The target is thioredoxin from Archaea, possibly a single domain of the protein.

Target sequence: MPLLDRLNRIVGGTISDLREGSFDDFVEGSRLAFVDFWASWCRPCRAMAPVIRSLAREYTDIAFGKVDTEAERALAERFAVRSIPTYLLFRNGKVVERFPGVATRDRLARKIEKWR

Starting nanobody (VHH) binder, numbered sequentially along the chain: DVQLVESGGGSVQAGGSLRLSCAASGKTNLINTMGWFRQAPGKEREGVAAGEAFGDKTYYADSVKGRFTVSLDNAENTVYLQMNSLKPEDTALYYCAATRSLPYDPLPPENYDYWGQGTQVTVSS

The two are predicted to dock like this:
Amino acid sequence: MPLLDRLNRIVGGTISDLREGSFDDFVEGSRLAFVDFWASWCRPCRAMAPVIRSLAREYTDIAFGKVDTEAERALAERFAVRSIPTYLLFRNGKVVERFPGVATRDRLARKIEKWR
Amino acid sequence: DVQLVESGGGSVQAGGSLRLSCAASGKTNLINTMGWFRQAPGKEREGVAAGEAFGDKTYYADSVKGRFTVSLDNAENTVYLQMNSLKPEDTALYYCAATRSLPYDPLPPENYDYWGQGTQVTVSS
């Protein structure tokens, strides 16, 4: 693949690490924001990481972020995240969808399309 | 940065109805939950009813279930409390509150960031 640079060009595939100080600006700053609540010890979270990256590459008009629940316990508490993975979809700063547990790519994409 | 203004309080006979309104203004984009609280003289502030900004989820204290209905109008950033079948024990100062959070239990007052000044509800026997 001599076009490796083109394929390695990560346009819209960025997933931001969110912390308490940057969270509100992130979710308010985009019309739609998808947030992944995870932890390093969580095997299902790691299994879902390629799925979330694939969505981030497809939906370049959507902000994608992740919250390490071990490092950002206040954020997990704020959104009543009691199990991981949990995914939240924000529209203009307000939660519009909540996905506790693993989910298929198609289910996540359908909800993104609903609010897009 | 968020201001809450309640209205609709007053005096009513037992069995009557009142409708409270609370208008939110300022930086309301991040508000995910709004609720109604009340405090009678000499008692602690207690949660009455709450609702999420999106979706149909509503929450009620056991003492008001079936009599009170909370509703939200996101387009006008307003929450309402319809109070039917009022009893003298419903007499209290009623507060509107809002939070950036989605708490599991939205009735505890400690979960709320913003508070109104309150509107008095008095129910006579």
């Amino acid at each position: 693949m001599p076009l490796l640079d083109r394929l390695n060009r990560i346009v819209g595939g960025t997933i931001s690490d969110l912390r308490e100080g940057s969270f509100d600006d992130f979710v308010e700053g985009s019309r739609l924001a998808f947030v992944d609540f995870w932890a390093s010890w969580c095997r299902p979270c790691r299994a879902m990481a390629p799925v979330i990256r694939s969505l981030a590459r497809e939906y370049t008009d959507i902000a994608f972020g992740k919250v390490d629940t071990e490092a950002e316990r206040a954020l997990a508490e704020r959104f009543a995240v009691r199990s991981i993975p949990t995914y939240l979809l924000f529209r203009n700063g307000k939660v519009v969808e909540r996905f506790p547990g693993v989910a298929t790519r198609d289910r996540l994409a359908r909800k993104i399309e609903k609010w897009r | 940065d968020v201001q809450l203004v309640e209205s609709g309080g007053g005096s009513v006979q037992a069995g009557g109805s009142l409708r409270l309104s609370c208008a939110a203004s300022g930086k309301t984009n991040l508000i995910n939950t709004m609720g109604w609280f009340r405090q009678a003289p000499g008692k602690e502030r207690e949660g009455v009813a709450a609702g999420e900004a999106f979706g149909d989820k509503t929450y009620y204290a056991d003492s008001v279930k079936g009599r009170f209905t909370v509703s939200l109008d996101n387009a006008e950033n307003t929450v309402y409390l319809q109070m039917n079948s009022l009893k003298p024990e419903d007499t209290a100062l009623y507060y509107c509150a809002a939070t950036r959070s989605l708490p599991y239990d939205p009735l505890p007052p400690e979960n709320y960031d913003y508070w109104g000044q309150g509107t008095q509800v008095t129910v006579s026997s």

All structures and outcomes here are computed predictions, and none has been measured in an experiment.

## Step 1: I31Y

The binder's Ile31, in CDR1, hydrogen bonds through its backbone to target Lys94. For binding to the target, I31Y is predicted to be harmful. The variant cannot be placed reliably, so its contacts are unknown, but an aromatic ring may be too bulky this close to the target. The starting design remains the template, the best design so far and the one on which each step is made.

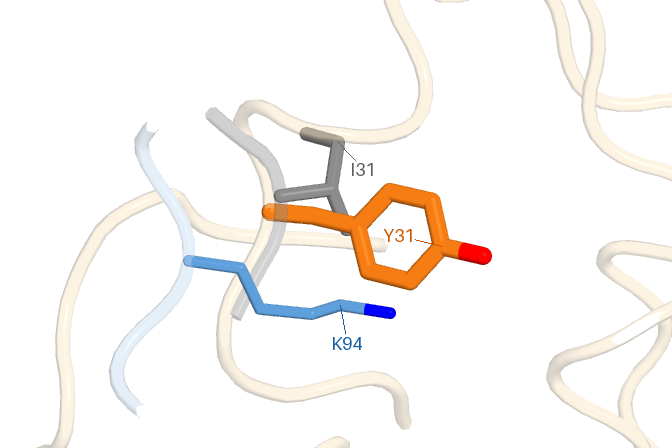
I31Y beside target Lys94, with the old side chain in gray, the new one in orange and the target in blue. Each close-up shows one of several predicted models, with close polar atoms joined by dashes; only those that persist from model to model count as bonds in the text.

## Step 2: F54T, G55L and Y104L

In the binder's CDR2, Phe54 rests on target Val96 and Trp115, while Gly55 has no lasting contact. In CDR3, Tyr104 lies against target Arg82. Should F54T, G55L and Y104L be made together, recognition of the target is expected to improve greatly.

Thr54 sits against target Lys94 and Val96 and hydrogen bonds to the backbone of Val95. Leu55 covers target Val95 and Val96, and Leu104 touches target Ala80 as well as Arg82. A closer fit of CDR2 to the valines of this strand is a plausible reason, although the step does not separate the mutations. All three enter the template.

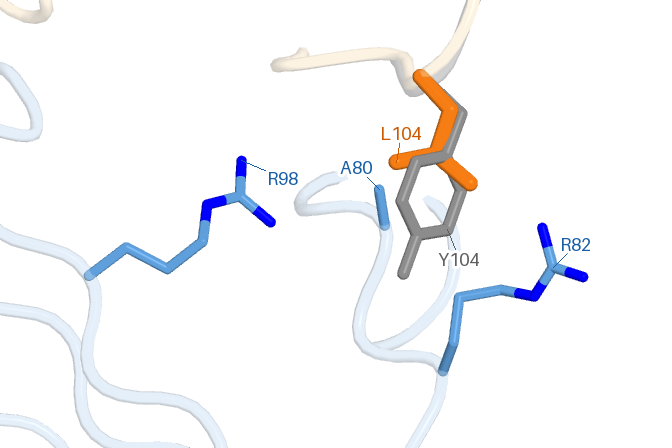
Y104L with target Ala80, Arg82 and Arg98.

## Step 3: I31W

Binder Ile31 still makes its backbone hydrogen bond to target Lys94. If I31W is engineered into the template, the target is predicted to find it a far looser partner. Trp31 only grazes Lys94, and binder Asn29 loses its own backbone bond to that residue. The large indole probably displaces the stretch of CDR1 that holds the lysine. The template keeps Ile31.

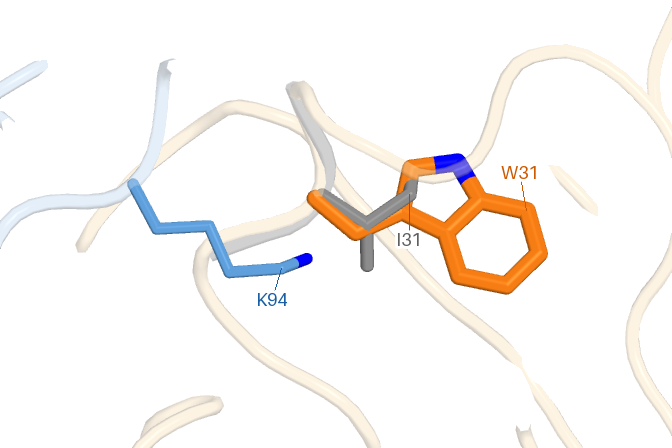
I31W next to target Lys94.

## Step 4: R100F

Arg100, in the binder's CDR3, forms a salt bridge with target Asp24 and a backbone hydrogen bond to target Arg78, whose like charge lies close by. For modelled binding, R100F is strongly detrimental. The binder adopts a different pose, in which Phe100 finds no stable partner. Phenylalanine removes any repulsion from Arg78, but losing the salt bridge probably costs more. Arg100 stays.

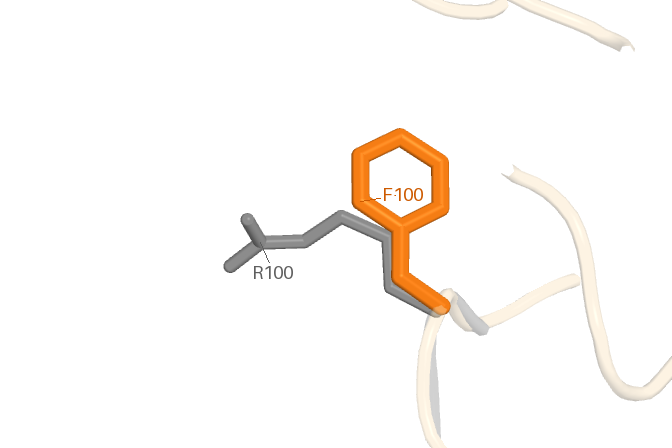
R100F, with the old binder laid onto the new pose and no target residue near enough to draw.

## Step 5: A53S, R100I and L102F

Binder Ala53 just brushes target Lys94, and Arg100 pairs with target Asp24. Binder Leu102 shares a backbone-to-backbone hydrogen bond with target Arg78 and nestles against Phe79 and Val95. Together, A53S, R100I and L102F are computed to be very harmful to binding.

No dependable pose emerges. Removing the charge at position 100 is a reasonable suspect after step 4, but the other mutations may contribute. None is carried forward.

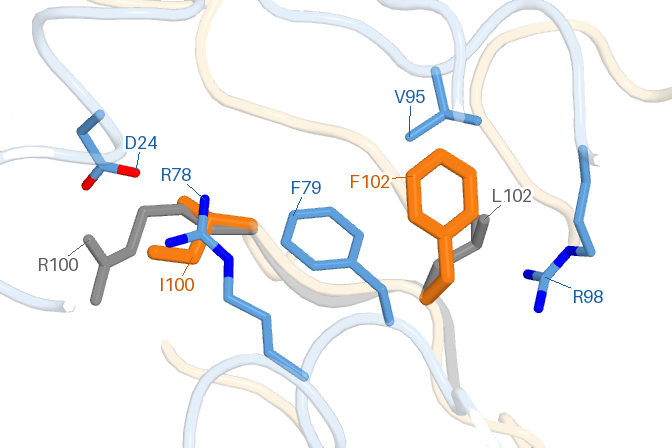
L102F and R100I laid onto the earlier pose, with target Asp24, Arg78, Phe79, Val95 and Arg98.

## Step 6: N32R, L55F and S101G

Asn32, in the binder's CDR1, hydrogen bonds to the backbone of target Val95. Binder Leu55 covers target Val95 and Val96, and binder Ser101 leans on target Arg78. Should N32R, L55F and S101G be made, predicted recognition will deteriorate sharply.

The variant's placement is too uncertain for contacts to explain the loss. Arginine may be too long for the space at position 32, though all three loops change at once. The template is unchanged.

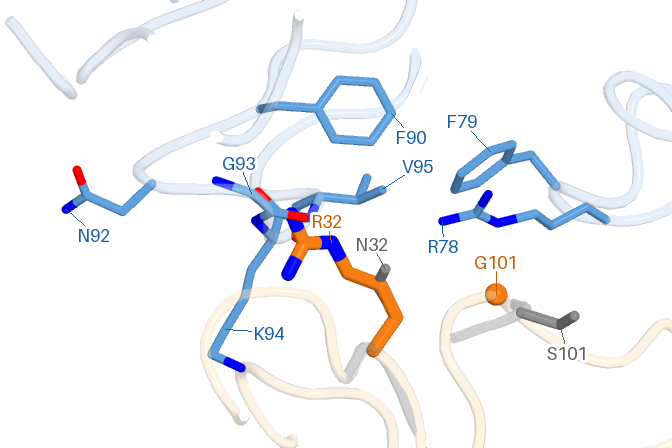
N32R and S101G laid onto the earlier pose, near target residues including Arg78, Phe79, Lys94 and Val95.

## Step 7: T54E

Binder Thr54 touches target Lys94 and Val96 and hydrogen bonds to the Val95 backbone. With T54E, the binder is expected to become a much looser partner. Glu54 still touches Lys94 and Val96, but it drops the hydrogen bond and forms no salt bridge with the lysine. The likely cost is a longer, charged side chain held against a nonpolar valine without a compensating partner. The mutation is set aside.

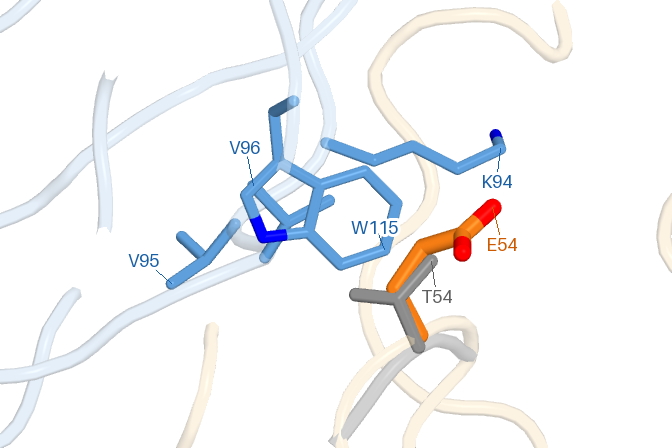
T54E among target Lys94, Val95, Val96 and Trp115.

## Step 8: L30Y

Leu30, in the binder's CDR1, lies against the target's helical Asp24 and Glu28 and its loop residue Gly93. For binding to the target, L30Y is predicted to be highly detrimental.

Tyr30 stays on Asp24 and Glu28, adding hydrogen bonds to Glu28 and the Asp24 backbone. However, the Gly93 contact goes, binder Asn29 loses its backbone bond to target Lys94, and binder Leu104 leaves target Ala80. Fitting the ring seems to shift the binder, so that local gains come at a greater price elsewhere. Leu30 is retained.

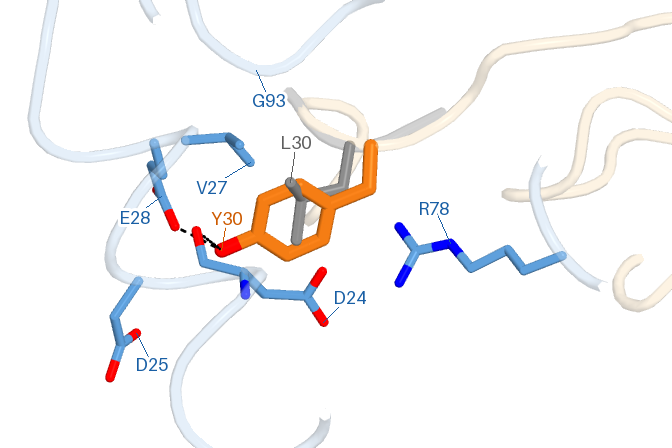
L30Y with target Asp24, Asp25, Val27, Glu28, Arg78 and Gly93.

## Step 9: S101W

Ser101, in the binder's CDR3, rests against target Arg78. S101W does great harm to computed binding. Trp101 keeps the Arg78 contact and also reaches target Glu77, so the contacts do not account for the loss. The template keeps serine.

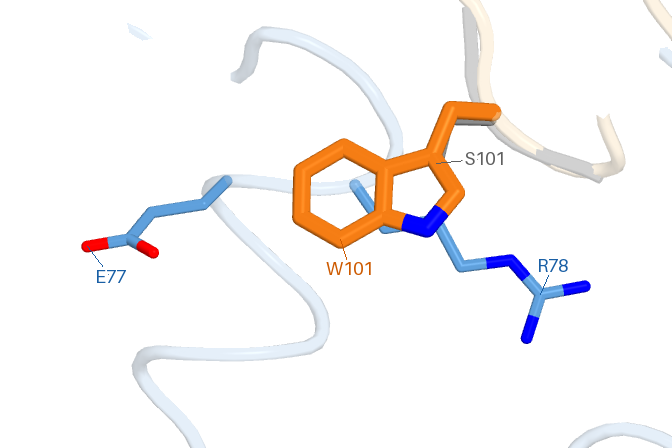
S101W beside target Glu77 and Arg78.

## Step 10: N32S, P103F and L104G

In the template, Asn32 bonds to the backbone of target Val95, Pro103 skims target Arg78, and Leu104 meets target Ala80 and Arg82. Should N32S, P103F and L104G be combined, recognition is predicted to fall steeply.

The variant has no trustworthy pose. Serine may be too short to reach the Val95 backbone, and replacing a proline while adding a glycine could loosen CDR3, but these effects cannot be told apart. All three mutations are dropped.

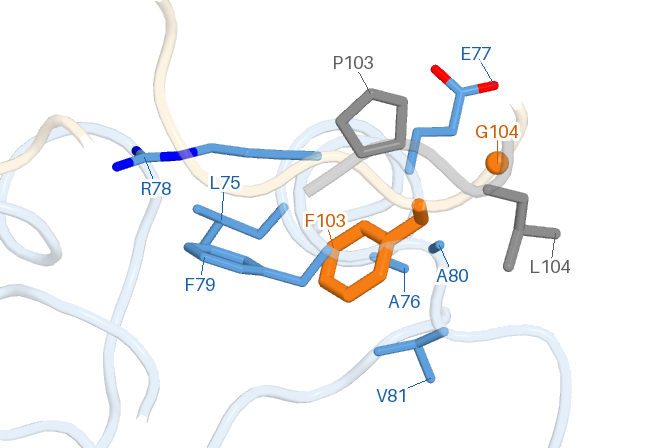
P103F and L104G laid onto the earlier pose, along target Leu75 to Val81.

## Step 11: N29E

Binder Asn29 touches and hydrogen bonds to target Glu28, while its backbone bonds to target Lys94. If N29E is introduced, the target is expected to find the binder a far weaker partner. The pose changes, leaving Glu29 without a consistent contact. Repulsion between the new carboxylate and Glu28 is the likely cause. Asn29 remains.

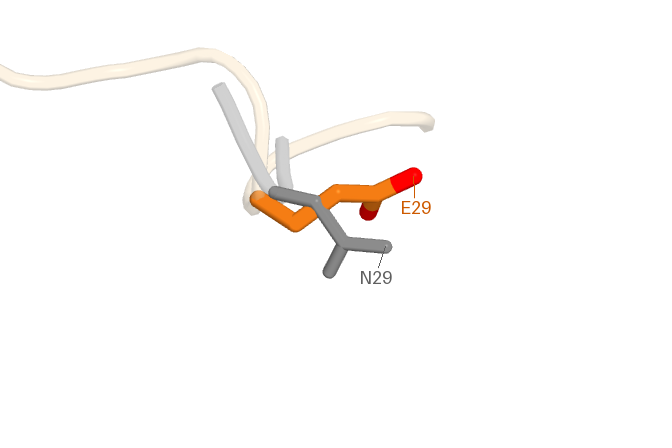
N29E, with the old binder laid onto the new pose and no target residue within drawing distance.

## Step 12: N32L

N32L replaces the binder amide that hydrogen bonds to the backbone of target Val95. For predicted binding, the mutation is severely detrimental. No reliable complex is obtained. Leucine is close to asparagine in size but its side chain cannot hydrogen bond, which suggests that the target backbone needs a polar partner here. The template stays as it is.

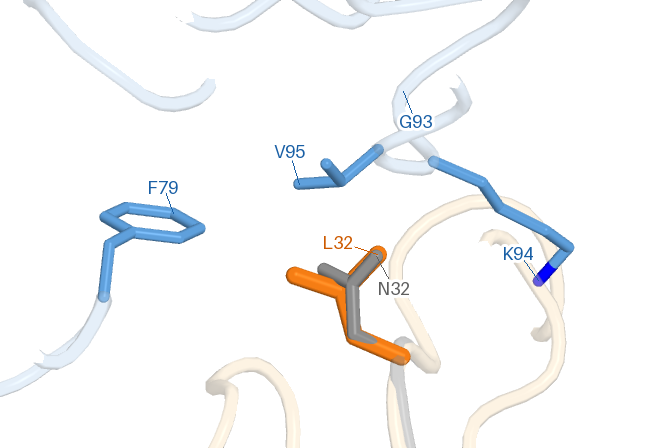
N32L laid onto the earlier pose, with target Phe79, Gly93, Lys94 and Val95.

## Step 13: N32Q

N32Q lengthens the same binder side chain, bonded to the backbone of target Val95, by a methylene group. For binding to the target, it is predicted to be beneficial. Gln32 keeps the Val95 bond, adds another to the backbone of target Gly93, and lies against target Phe79. The extra reach apparently lets the amide satisfy more of the target's backbone while filling space beside the ring. Gln32 joins the template.

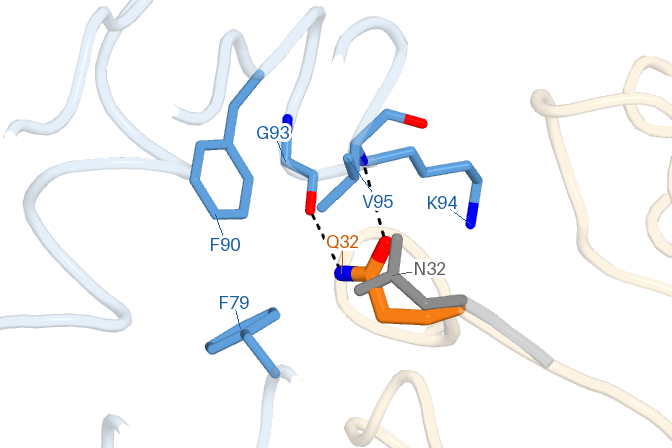
N32Q with target Phe79, Phe90, Gly93, Lys94 and Val95.

## Step 14: L104Y

Binder Leu104 contacts target Ala80 and Arg82, and L104Y restores the starting residue. Should it be made, recognition is expected to continue about unaltered. Tyr104 holds on to Arg82 and gives up Ala80, so that contact seems to matter little. This also suggests that the gain in step 2 comes mainly from the CDR2 mutations. The template keeps Leu104.

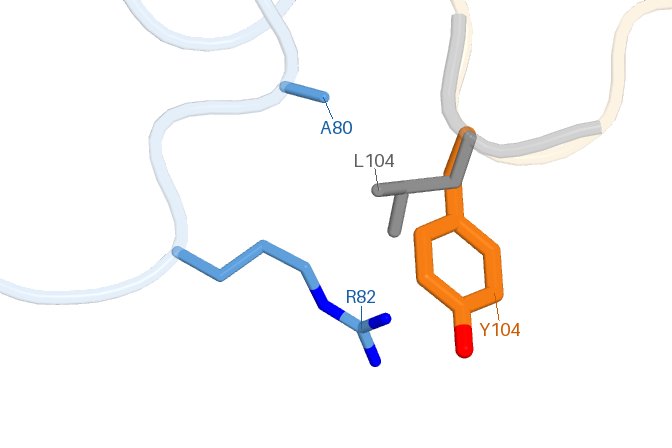
L104Y beside target Ala80 and Arg82.

## Step 15: I31V

I31V trims a methyl group from binder Ile31, whose backbone bonds to target Lys94. If it is engineered in, the target is predicted to find an essentially unchanged partner. Val31 makes the same bond. Taken with the tyrosine and tryptophan variants, this implies that the side chain mainly needs to leave the backbone in place. Ile31 stays in the template.

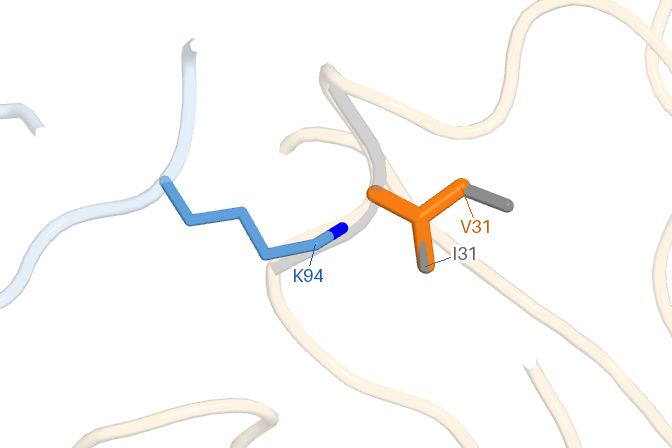
I31V next to target Lys94.

## Step 16: T54G

T54G removes the binder side chain that touches target Lys94 and Val96 and bonds to the Val95 backbone. For modelled binding, the mutation is beneficial. Gly54 makes only faint contact with Val95 and Val96, but neighboring binder Leu55 now extends to target Glu97. Glycine's small size or backbone freedom may let CDR2 settle better along the strand, outweighing the lost hydrogen bond. Gly54 is carried into the template.

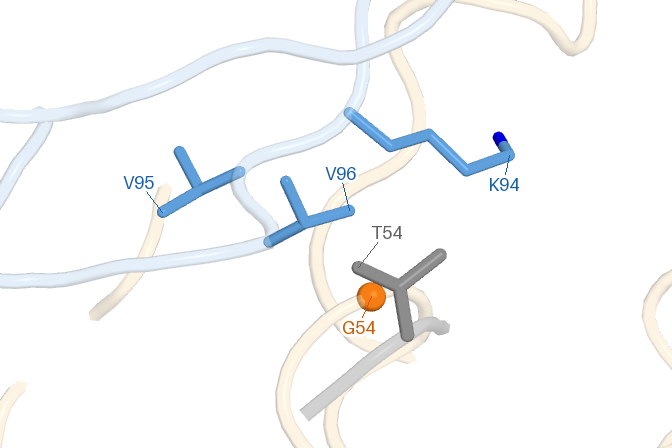
T54G with target Lys94, Val95 and Val96.

## Step 17: I31A, G54A and R100K

In the template, Ile31 bonds through its backbone to target Lys94, Gly54 lightly touches target Val95 and Val96, and Arg100 engages target Asp24 and Arg78. The combination of I31A, G54A and R100K is predicted to be very harmful to binding.

Ala31 keeps the backbone bond, and Lys100 keeps both the Asp24 salt bridge and the backbone bond to Arg78, on which it also rests. Ala54 presses on Val96, while binder Leu55 loses target Glu97. That loss fits the idea that a side chain at position 54 holds Leu55 back, but such modest changes do not fully explain the drop, and no single mutation can be blamed. None is kept.

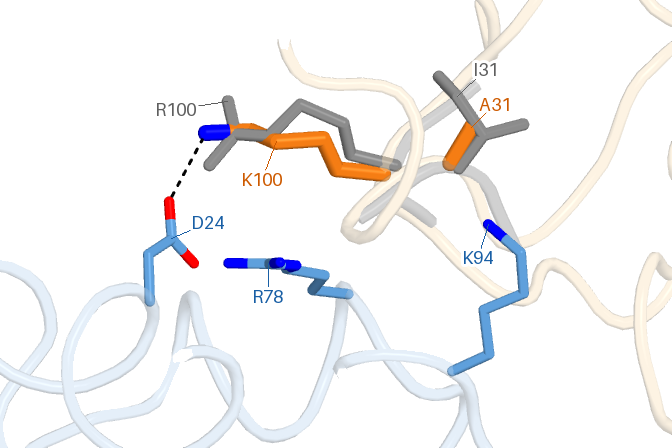
R100K and I31A with target Asp24, Arg78 and Lys94.

## Step 18: L30F, L55I and L102R

Binder Leu30 sits on target Asp24 and Glu28. Binder Leu55 spans target Val95, Val96 and Glu97, bonding backbone to backbone with Val95. Binder Leu102 bonds in the same way to target Arg78 and touches Phe79 and Val95. Should L30F, L55I and L102R be made, computed recognition will deteriorate greatly.

The variant cannot be positioned with confidence. A charge at the nonpolar Phe79 and Val95 patch is a plausible cause, as is another ring at position 30, but neither is isolated. The template is unchanged.

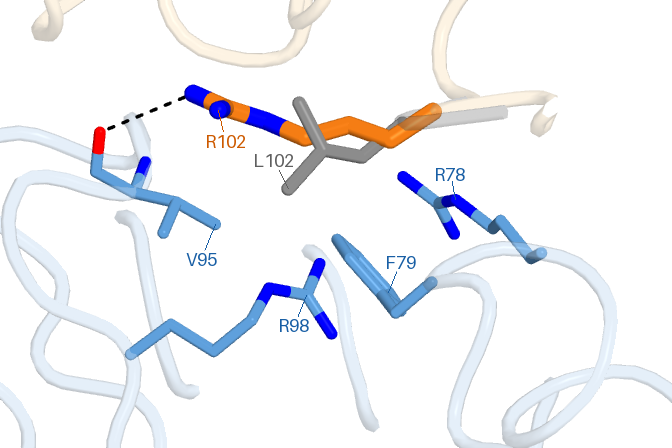
L102R with target Arg78, Phe79, Val95 and Arg98.

## The final design and what the target wants

The best design is the template from step 16, which carries N32Q, F54G, G55L and Y104L relative to the start. It is predicted to bind far better than the starting nanobody, and its interface is modelled with confidence.

Final sequence: DVQLVESGGGSVQAGGSLRLSCAASGKTNLIQTMGWFRQAPGKEREGVAAGEAGLDKTYYADSVKGRFTVSLDNAENTVYLQMNSLKPEDTALYYCAATRSLPLDPLPPENYDYWGQGTQVTVSS

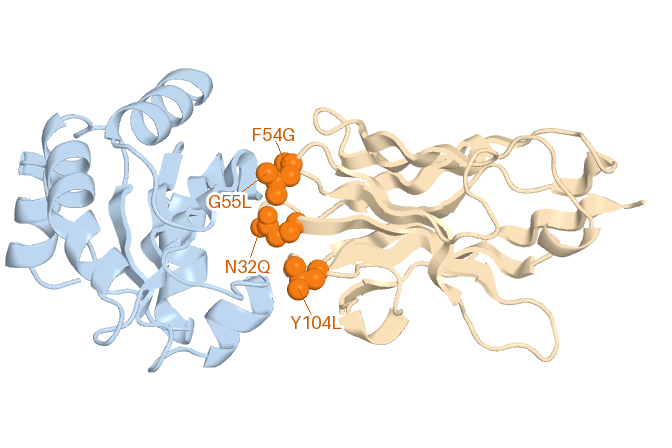
The whole final complex, with the target in pale blue, the binder in pale orange and side chains that differ from the start as orange spheres.

The predictions favor a binder that fits closely along target Gly93 to Glu97, largely through hydrogen bonds involving backbone atoms. In CDR1, the backbones of Thr28, Asn29 and Ile31 hold target Lys94. This arrangement does best with neutral asparagine at binder position 29, leucine at 30, and isoleucine or valine at 31. Position 32 favors an amide, preferably glutamine, which reaches the backbones of target Gly93 and Val95. In CDR2, where Ala53 touches target Lys94, the favored pairing is glycine at 54 with leucine at 55 lying across the strand.

In CDR3, the predictions favor keeping Arg100 opposite target Asp24, a small serine at 101, and Leu102 against target Phe79 and Val95, although position 102 is only ever changed alongside others. Binder position 104 accepts leucine or tyrosine about equally.

The predictions disfavor bulky aromatics at binder positions 30, 31, 100 and 101, glutamate at 29 or 54, and leucine in place of the amide at 32. Added local contacts do not reliably help on this surface, and the favored side chains appear to be those that leave the neighboring backbone hydrogen bonds intact.